Scientist: The target is a cupin domain-containing protein from Prochlorococcus, possibly just one domain: MQSTKQWDGNFLPHYPTSNAEITVLRITIPAGVNLPLHTHPVISAGVILQGTLQLTLQDGTTRLFNQGAALIETVNTVHTGKSLGPKDTVVLVFCAGSKHLPTTVQVKTQAL

The starting antibody Fv is: VH: QVQLQESGPGLVKPSETLSLTCTVSGFSVSGYELHWVRQAPGKGLEWLGVIISSEYSQYNTPFTSRLTISVDTSKNQFSLKLSSVTAADTAVYYCARLNFIGNSHWGQGTLVTVSS VL: EIVLTQSPDFQSVTPKEKVTITCRASQSVRTNLHWYQQKPDQSPKLLIKHASTRESGIPSRFSGSGSGTDFTLTINSLEAEDAATYYCQQYYNSPPTFGQGTKLEIK

Computed backbone of the complex, before any changes:
Amino acid sequence: MQSTKQWDGNFLPHYPTSNAEITVLRITIPAGVNLPLHTHPVISAGVILQGTLQLTLQDGTTRLFNQGAALIETVNTVHTGKSLGPKDTVVLVFCAGSKHLPTTVQVKTQAL
Amino acid sequence: QVQLQESGPGLVKPSETLSLTCTVSGFSVSGYELHWVRQAPGKGLEWLGVIISSEYSQYNTPFTSRLTISVDTSKNQFSLKLSSVTAADTAVYYCARLNFIGNSHWGQGTLVTVSS
Amino acid sequence: EIVLTQSPDFQSVTPKEKVTITCRASQSVRTNLHWYQQKPDQSPKLLIKHASTRESGIPSRFSGSGSGTDFTLTINSLEAEDAATYYCQQYYNSPPTFGQGTKLEIK
């Protein structure tokens, strides 16, 4: 996969220009679980190693990513993920960020 | 505007298949979480199942052998089929666009009576 | 599956009183608990999402609180139009589930 666009169709921001930090995560989400609402302040891309991941924007727009699929995450956009059954979802995620930025920021539910 | 509308027969005989269609407008059936929920007269809400992005379906455990949810993208509709019905399946049936984030849009509901 | 138990099942109430309805989950749903109002012959209407966020157009007399397993819907000054059945609903985990309902009637 090669793209300048995030899975939501919007363009990626610029790469960080200083204090570069690469983070690699292997995330397991139990089948049926919805993640908290969150944003990513860093650019990230992932591959679904097992199961199916549902990603949902605040307006309800929903995409599914099956095993073997690659995706480019949204940056600074509120969304959530759900692990569809029957298998747990396992995602390998590569984050291209800065030393001063977290990879994920949870959103206060009162702000919805 | 987001709208959902149920349609189908209001009377179904025991042992036959209950078939309902939800026609939607203001959004595409292929990009959302779409649910069927029912309510027996005087009873609470019972979740039946979901179809997500026209690709993934999940049914409530008691219904897995009898329930099918499908999509017709060309008509912007999604449907419910419940086989081998009994009087216990008499209910108001709702289609709804729901998700974890709290989006909530419901049809008006349609009463289906299972009777000889 | 996550079972939601509401209390009370039924309450007869006087206009302008404060009404409290509770919902208890069989396991933590964090803040993924929503409240619906259903009037006779109508579809459910979302009031409160994510435990405490009022849906657009919902009067300020409705409020929600709680997290984890214990949640509360409060109507601070009941109006006659609030006679309805109220349901809590979780979607923290599949399947989504509803409480059994709380019916409010006006005295």

Where do they meet?

Colleague: In the model, VH covers the target's stretch from Gln54 to Leu64, while VL meets the Gly32 to Asn34 loop, Lys82 and Thr109. Structures and changes in binding alike are predictions, not measurements. Numbering runs sequentially along each chain; antibody residues are marked VH or VL, and unmarked ones are the target's.

Scientist: What happens with VH p.Asn103Ser and VL p.Ser94Tyr?

Colleague: That mutant is far inferior to the start by the score. Originally, VH Asn103 in CDR-H3 hydrogen-bonds to the Gln58 and Gly60 backbones, and VL Ser94 in CDR-L3 to Gly32 and Lys82. No reliable complex emerges, so disruption of those bonds is only a guess.

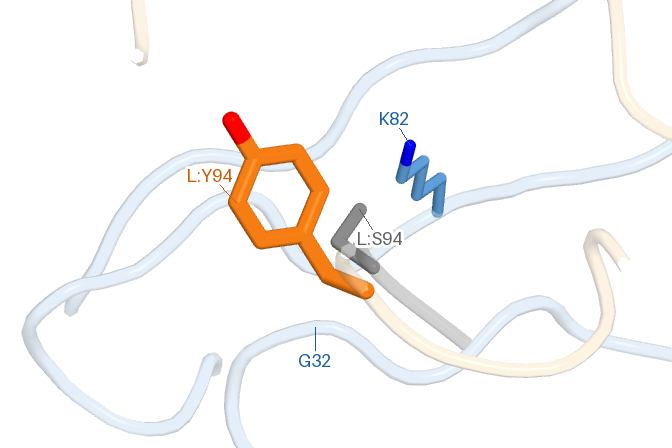
VL p.Ser94Tyr near Gly32 and Lys82, with the old side chain gray, the new orange and target residues blue. Each close-up shows one of several predicted models, with close polar atoms joined by dashes; the text goes by what most predictions agree on, which may be fewer bonds.

Scientist: And VH p.Gly31Asn, VH p.Tyr56Phe and VL p.Asn93Leu?

Colleague: About level, so the start stays. VH 31 in CDR-H1 keeps its backbone bond to Thr62. VH Phe56 in CDR-H2 still touches Leu84 but lacks the hydroxyl for bonding Gly85, and VL Leu93 trades Val33 contacts for Gly32.

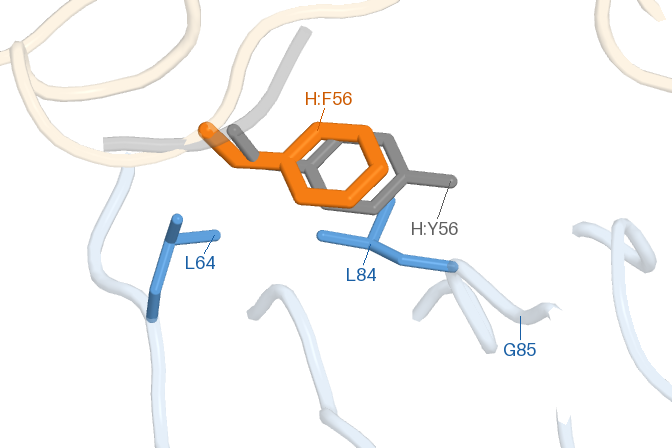
VH p.Tyr56Phe beside Leu64, Leu84 and Gly85.

Scientist: What about VH p.Arg97Gly, VH p.Asn99Gln and VL p.Arg30His?

Colleague: Inferior by the score. VH Gln99 reaches Asp59 and Gly60, but apparently cannot offset the lost bonds from VH Arg97 to Asp59, VH Ser53 to Thr62 and VH Asn103 to Gly60. VL His30 makes no lasting contact.

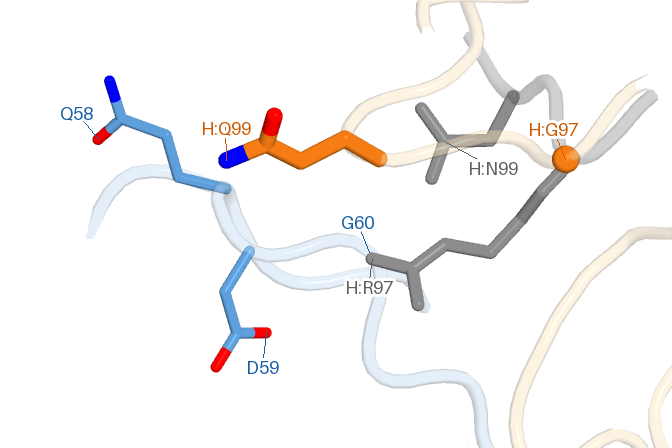
VH p.Asn99Gln and p.Arg97Gly near Asp59 and Gly60, with the old binder overlaid on the new pose.

Scientist: VH p.Glu33His with VL p.Thr53Asp?

Colleague: By the score, that pair is inferior. The hydrogen bonds from VH Glu33 to Gln54 and VL Thr53 to Thr109 disappear, and the antibody sits differently, with VH His33 against Asn10 and Val75.

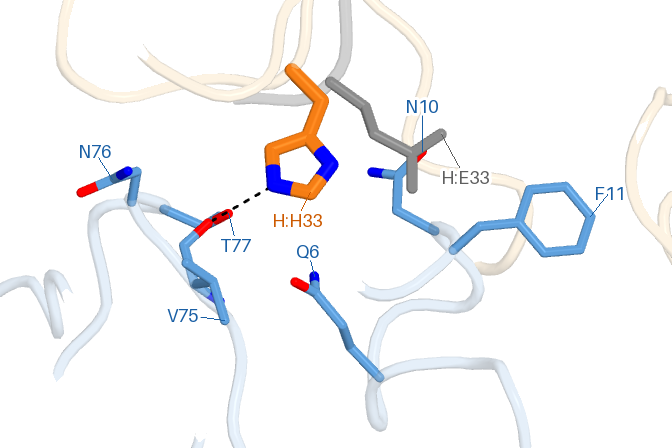
VH p.Glu33His near Asn10 and Val75, with the old binder overlaid on the new pose.

Scientist: How do VH p.Phe100Pro and VL p.Tyr91Leu fare?

Colleague: They are superior by the score and give a new running best. VH Pro100 keeps only Asn34 from the phenylalanine's broad patch, while neighboring VH Ile101 gains His79. VL Leu91 loses the Lys82 bond but retains its backbone bond to Asn34. Proline may usefully stiffen CDR-H3, though neither substitution is isolated.

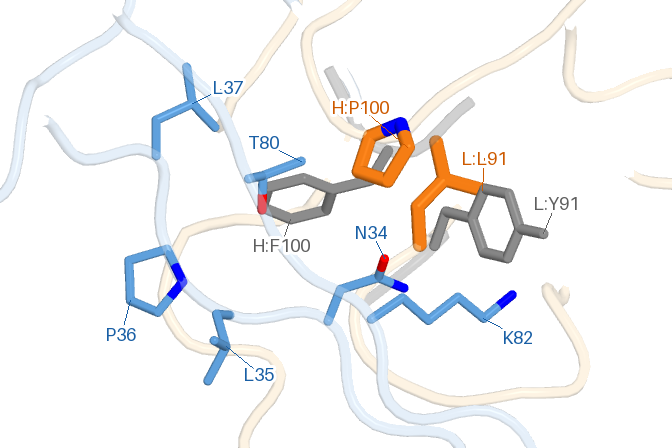
VH p.Phe100Pro and VL p.Tyr91Leu around Asn34, Thr80 and Lys82.

Scientist: From there, VH p.Glu33His, VH p.Asn103Arg and VL p.Asn93Thr?

Colleague: Far inferior by the score, without a trustworthy pose. VL Asn93 only grazes the target in the running best, so disturbing the bonds from VH Glu33 to Gln54 and VH Asn103 to Gly60 seems the likelier cause.

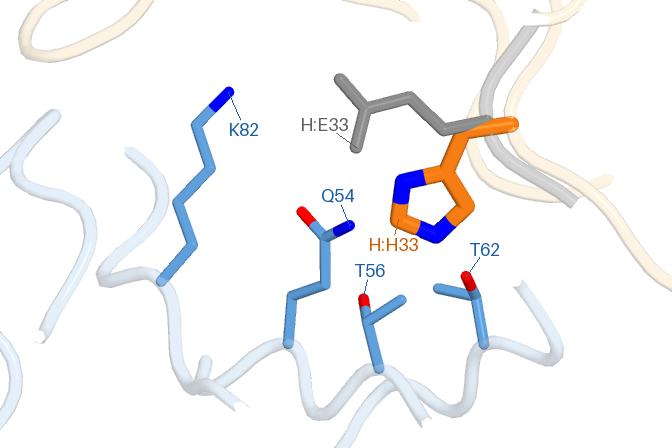
VH p.Glu33His near Gln54 and Lys82, with the mutant overlaid on the earlier pose.

Scientist: What of VL p.Thr53Tyr, p.Tyr92Leu and p.Ser94Tyr?

Colleague: This mutant is inferior by the score. VL Tyr53 still lies against Thr109 and Gln110 but loses its hydrogen bond, and VL Leu92 gives up Val33. VL Tyr94 leans on Lys82 without serine's bonds. Bulk seems a poor replacement for these polar links.

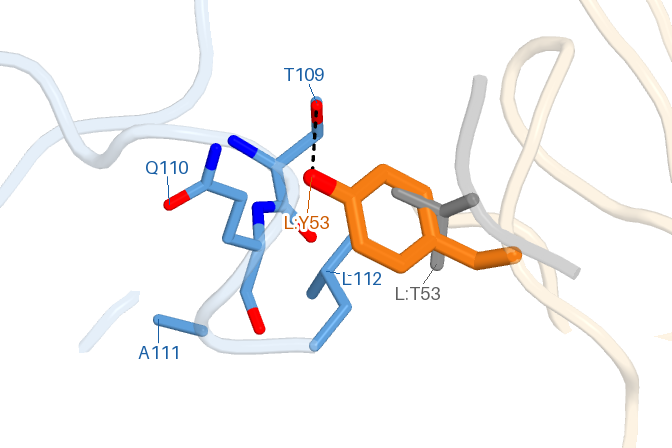
VL p.Thr53Tyr beside Thr109 and Gln110.

Scientist: And VH p.Tyr32Trp, p.Ile52Leu and p.Tyr56His?

Colleague: The score rates them far inferior. Beforehand, VH Tyr32 rests on Gly60 and Thr61, VH Ile52 on Gln54, Leu64 and Leu84, and VH Tyr56 on Leu84. Reshaping them together may spoil the fit, but no dependable structure shows how.

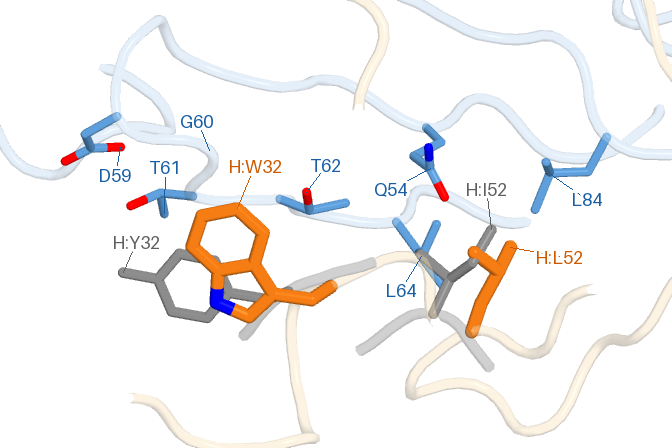
VH p.Tyr32Trp and p.Ile52Leu near Gln54, Thr61 and Leu64.

Scientist: VH p.Tyr56Phe with VL p.Leu91Thr?

Colleague: Inferior by the score. The Gly85 bond goes with the tyrosine hydroxyl, and VH Ile101 loses His79, although VL Thr91 keeps the backbone bond to Asn34. Since VH Phe56 also appears in a level mutant, it cannot simply take the blame.

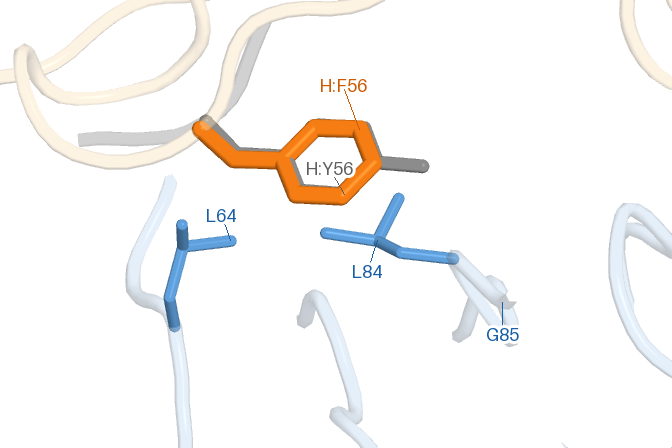
VH p.Tyr56Phe next to Leu84 and Gly85.

Scientist: How about VH p.Glu55Phe, p.Tyr56Met and p.Ile101Gln?

Colleague: That combination is far inferior by the score, and its placement is uncertain. VH Ile101 normally nestles among Leu37, Thr56, Leu57, Gln58 and His79, where polar glutamine may fit poorly. The CDR-H2 substitutions could also disturb contacts with Leu64, Leu84 and Gly85.

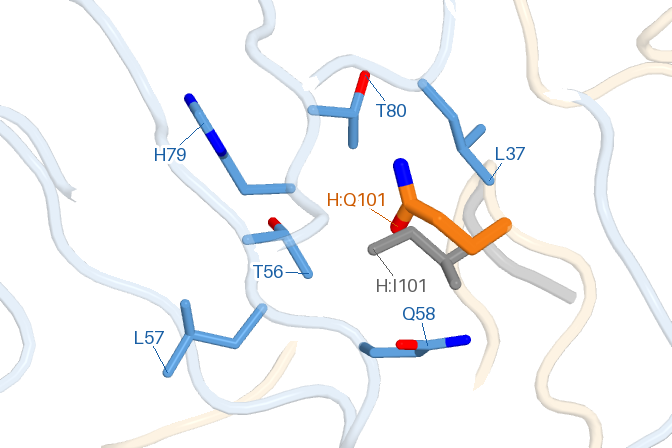
VH p.Ile101Gln near Leu37, Leu57 and His79, with the mutant overlaid on the earlier pose.

Scientist: VH p.Gly31Pro, VH p.Ile101Val and VL p.Arg30Tyr?

Colleague: They come out inferior by the score. VH Pro31 keeps the Thr62 bond, the shorter VH Val101 exchanges His79 for Thr80, and VL Tyr30 finds no stable partner. Bonds lost elsewhere, from VH Ser53 to Thr62 and VH Tyr56 to Gly85, may contribute.

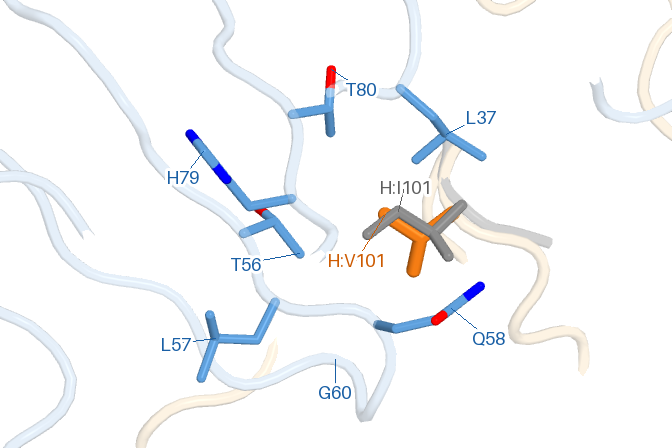
VH p.Ile101Val among Leu37, His79 and Thr80.

Scientist: What do VH p.Ser57Thr and VL p.Asn93Leu do?

Colleague: The mutant is superior by the score, and both carry forward. VL Leu93 packs against Gly32 and Val33, which asparagine only brushes, plausibly a better nonpolar match. VH 57 has no persistent contact either way, though an indirect effect remains possible.

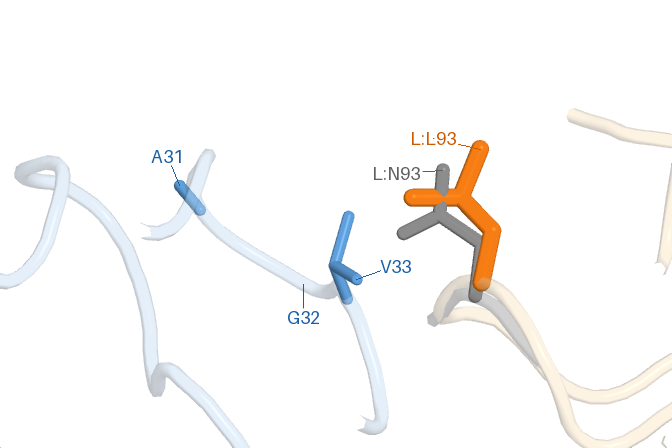
VL p.Asn93Leu beside Ala31, Gly32 and Val33.

Scientist: And VH p.Tyr32His with VL p.His50Tyr?

Colleague: Essentially unchanged, so neither is kept. VH His32 gains a bond to the Gly60 backbone but leaves Thr61. In CDR-L2, the larger VL Tyr50 adds Leu112 to its Leu37 and Thr109 contacts.

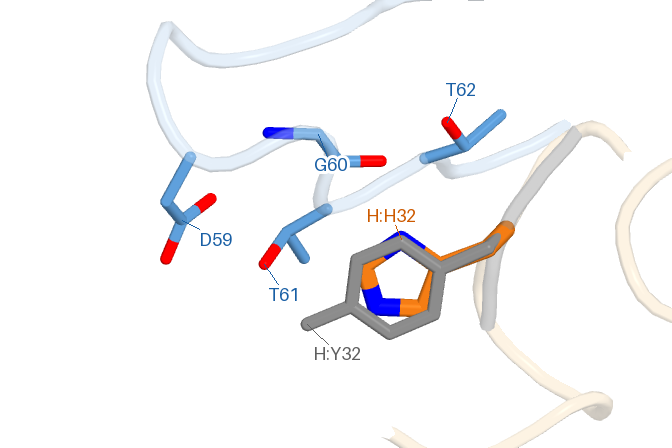
VH p.Tyr32His beside Gly60 and Thr61.

Scientist: VH p.Asn103Lys, VL p.Lys49Arg and VL p.Ser94Leu?

Colleague: By the score, far inferior. VH Lys103 loses the bonds to Gln58 and Gly60. VL Leu94 keeps its backbone bond to Gly32 but has no hydroxyl for Lys82. Framework VL 49 skims Leu112 either way, so the lost bonds probably matter most, despite gains elsewhere.

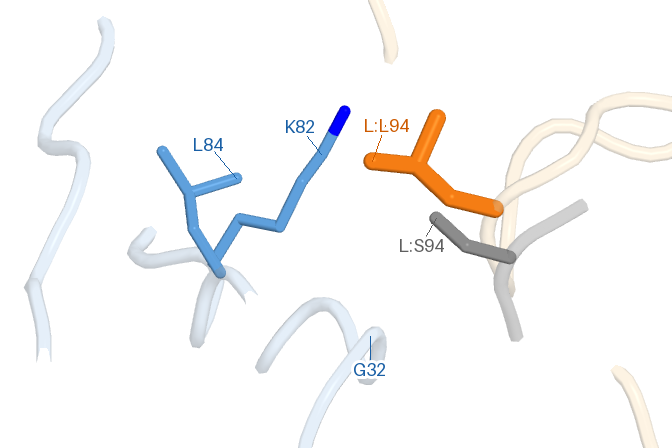
VL p.Ser94Leu near Gly32, Lys82 and Leu84.

Scientist: What about VH p.Gly31Lys, p.Tyr32His and p.Ser53Ala?

Colleague: Superior by the score, this becomes the running best. VH Lys31 preserves the Thr62 backbone bond, and VH His32 retains the ring packing while bonding to the Thr61 backbone. Yet VH Ala53 loses its Thr62 bond, VH Ile52 loses Leu64 and VH Asn103 loses its Gln58 bond, so the contacts don't readily explain the gain.

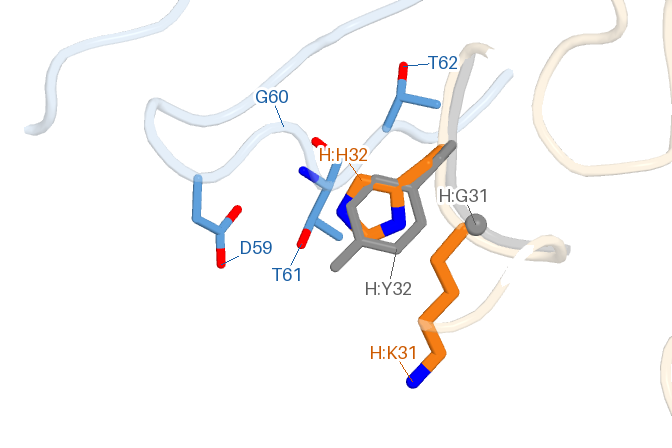
VH p.Tyr32His and p.Gly31Lys along Gly60, Thr61 and Thr62.

Scientist: VL p.Thr53Ser with VL p.Arg54Leu?

Colleague: Roughly a tie, and the running best stands. VL Ser53 replaces packing against Thr109 with bonds to the Thr109 and Leu112 backbones, while VL 54 stays uninvolved. Extra contact at this end seems to offer little.

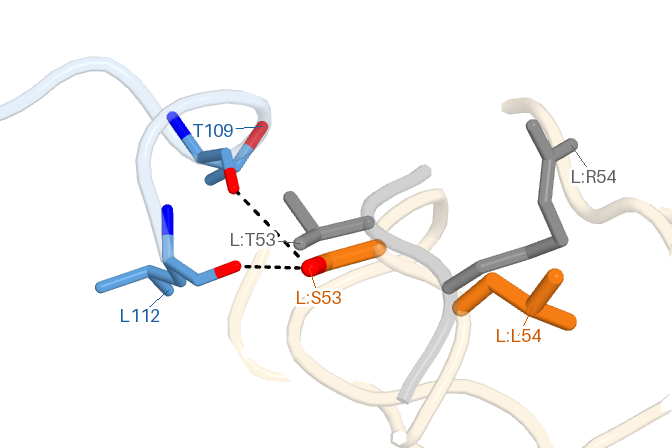
VL p.Thr53Ser and p.Arg54Leu near Thr109 and Leu112.

Scientist: And the reversions VH p.Ala53Ser and VL p.Leu93Asn?

Colleague: Together they are inferior by the score. VH Ser53 regains its Thr62 bond and Leu64 contact, while VL Asn93 loosens from Gly32 and Val33. That suggests the leucine's packing matters in this background.

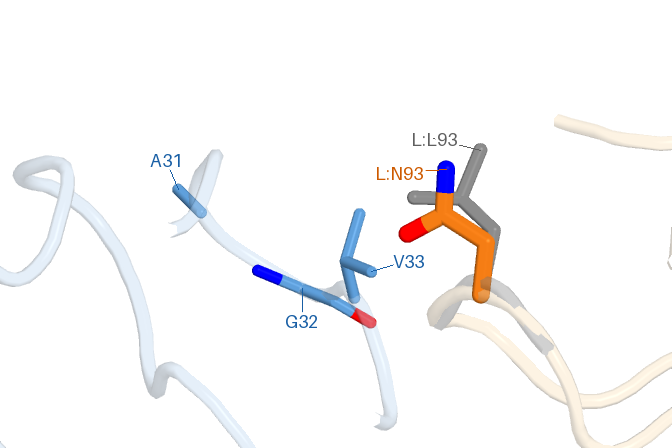
VL p.Leu93Asn beside Ala31, Gly32 and Val33.

Scientist: How do VH p.Asn99Thr, VH p.Ile101Tyr and VL p.Thr53Ser compare?

Colleague: About even, so they are not retained. VH Tyr101 trades some packing for bonds to the Leu57, Gln58 and Gly60 backbones. Lys82 gains a salt bridge with VH Glu33 but loses its bond to VL Ser94. VH Thr99 and VL Ser53 hardly reach the target. The exchanges may cancel.

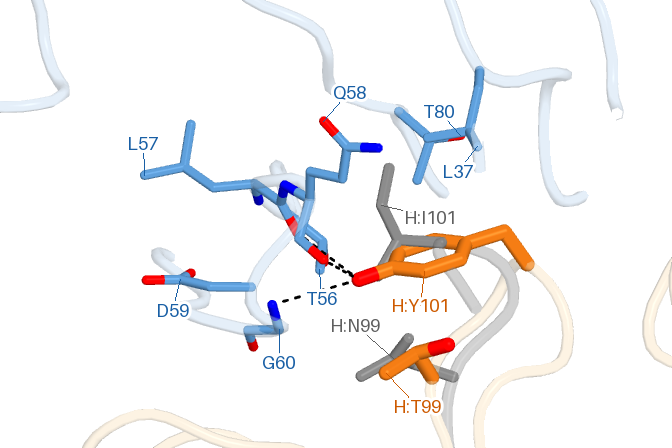
VH p.Ile101Tyr and p.Asn99Thr around Leu37, Gln58 and Gly60.

Scientist: Which design is best overall?

Colleague: It combines VH p.Gly31Lys, p.Tyr32His, p.Ser53Ala, p.Ser57Thr and p.Phe100Pro with VL p.Tyr91Leu and p.Asn93Leu. It is far superior to the start by the score, with a confidently predicted interface: VH: QVQLQESGPGLVKPSETLSLTCTVSGFSVSKHELHWVRQAPGKGLEWLGVIIASEYTQYNTPFTSRLTISVDTSKNQFSLKLSSVTAADTAVYYCARLNPIGNSHWGQGTLVTVSS VL: EIVLTQSPDFQSVTPKEKVTITCRASQSVRTNLHWYQQKPDQSPKLLIKHASTRESGIPSRFSGSGSGTDFTLTINSLEAEDAATYYCQQLYLSPPTFGQGTKLEIK

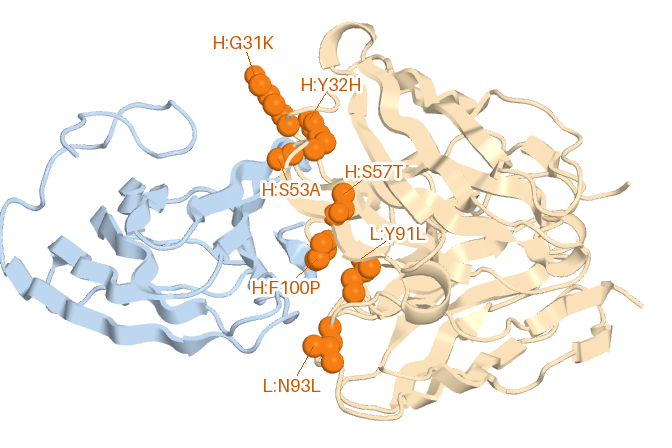
The final complex, with the target pale blue, the binder pale orange and side chains differing from the start as orange spheres.

Scientist: So what does this target want from a binder?

Colleague: The predictions favor polar side chains that reach its exposed backbone: VH Arg97 to Asp59, VH Asn103 to Gly60 and, less certainly, VH His32 to Thr61 and VH Tyr56 to Gly85. They also favor keeping VH Glu33 for Gln54 and the small hydroxyl-bearing VL Ser94 for Lys82.

For packing, they favor VH Pro100 paired with VL Leu91, a substantial hydrophobic side chain at VH 101, where tyrosine also appears tolerable, and VL Leu93 against Gly32 and Val33. The CDR-L3 backbone holds that same loop through Gly32 and Asn34.

They disfavor mutants that replace VH Glu33, Arg97 or Asn103, or enlarge VL Ser94, although each of those substitutions comes with others. Extra contacts near Leu112 bring no evident gain in predicted binding.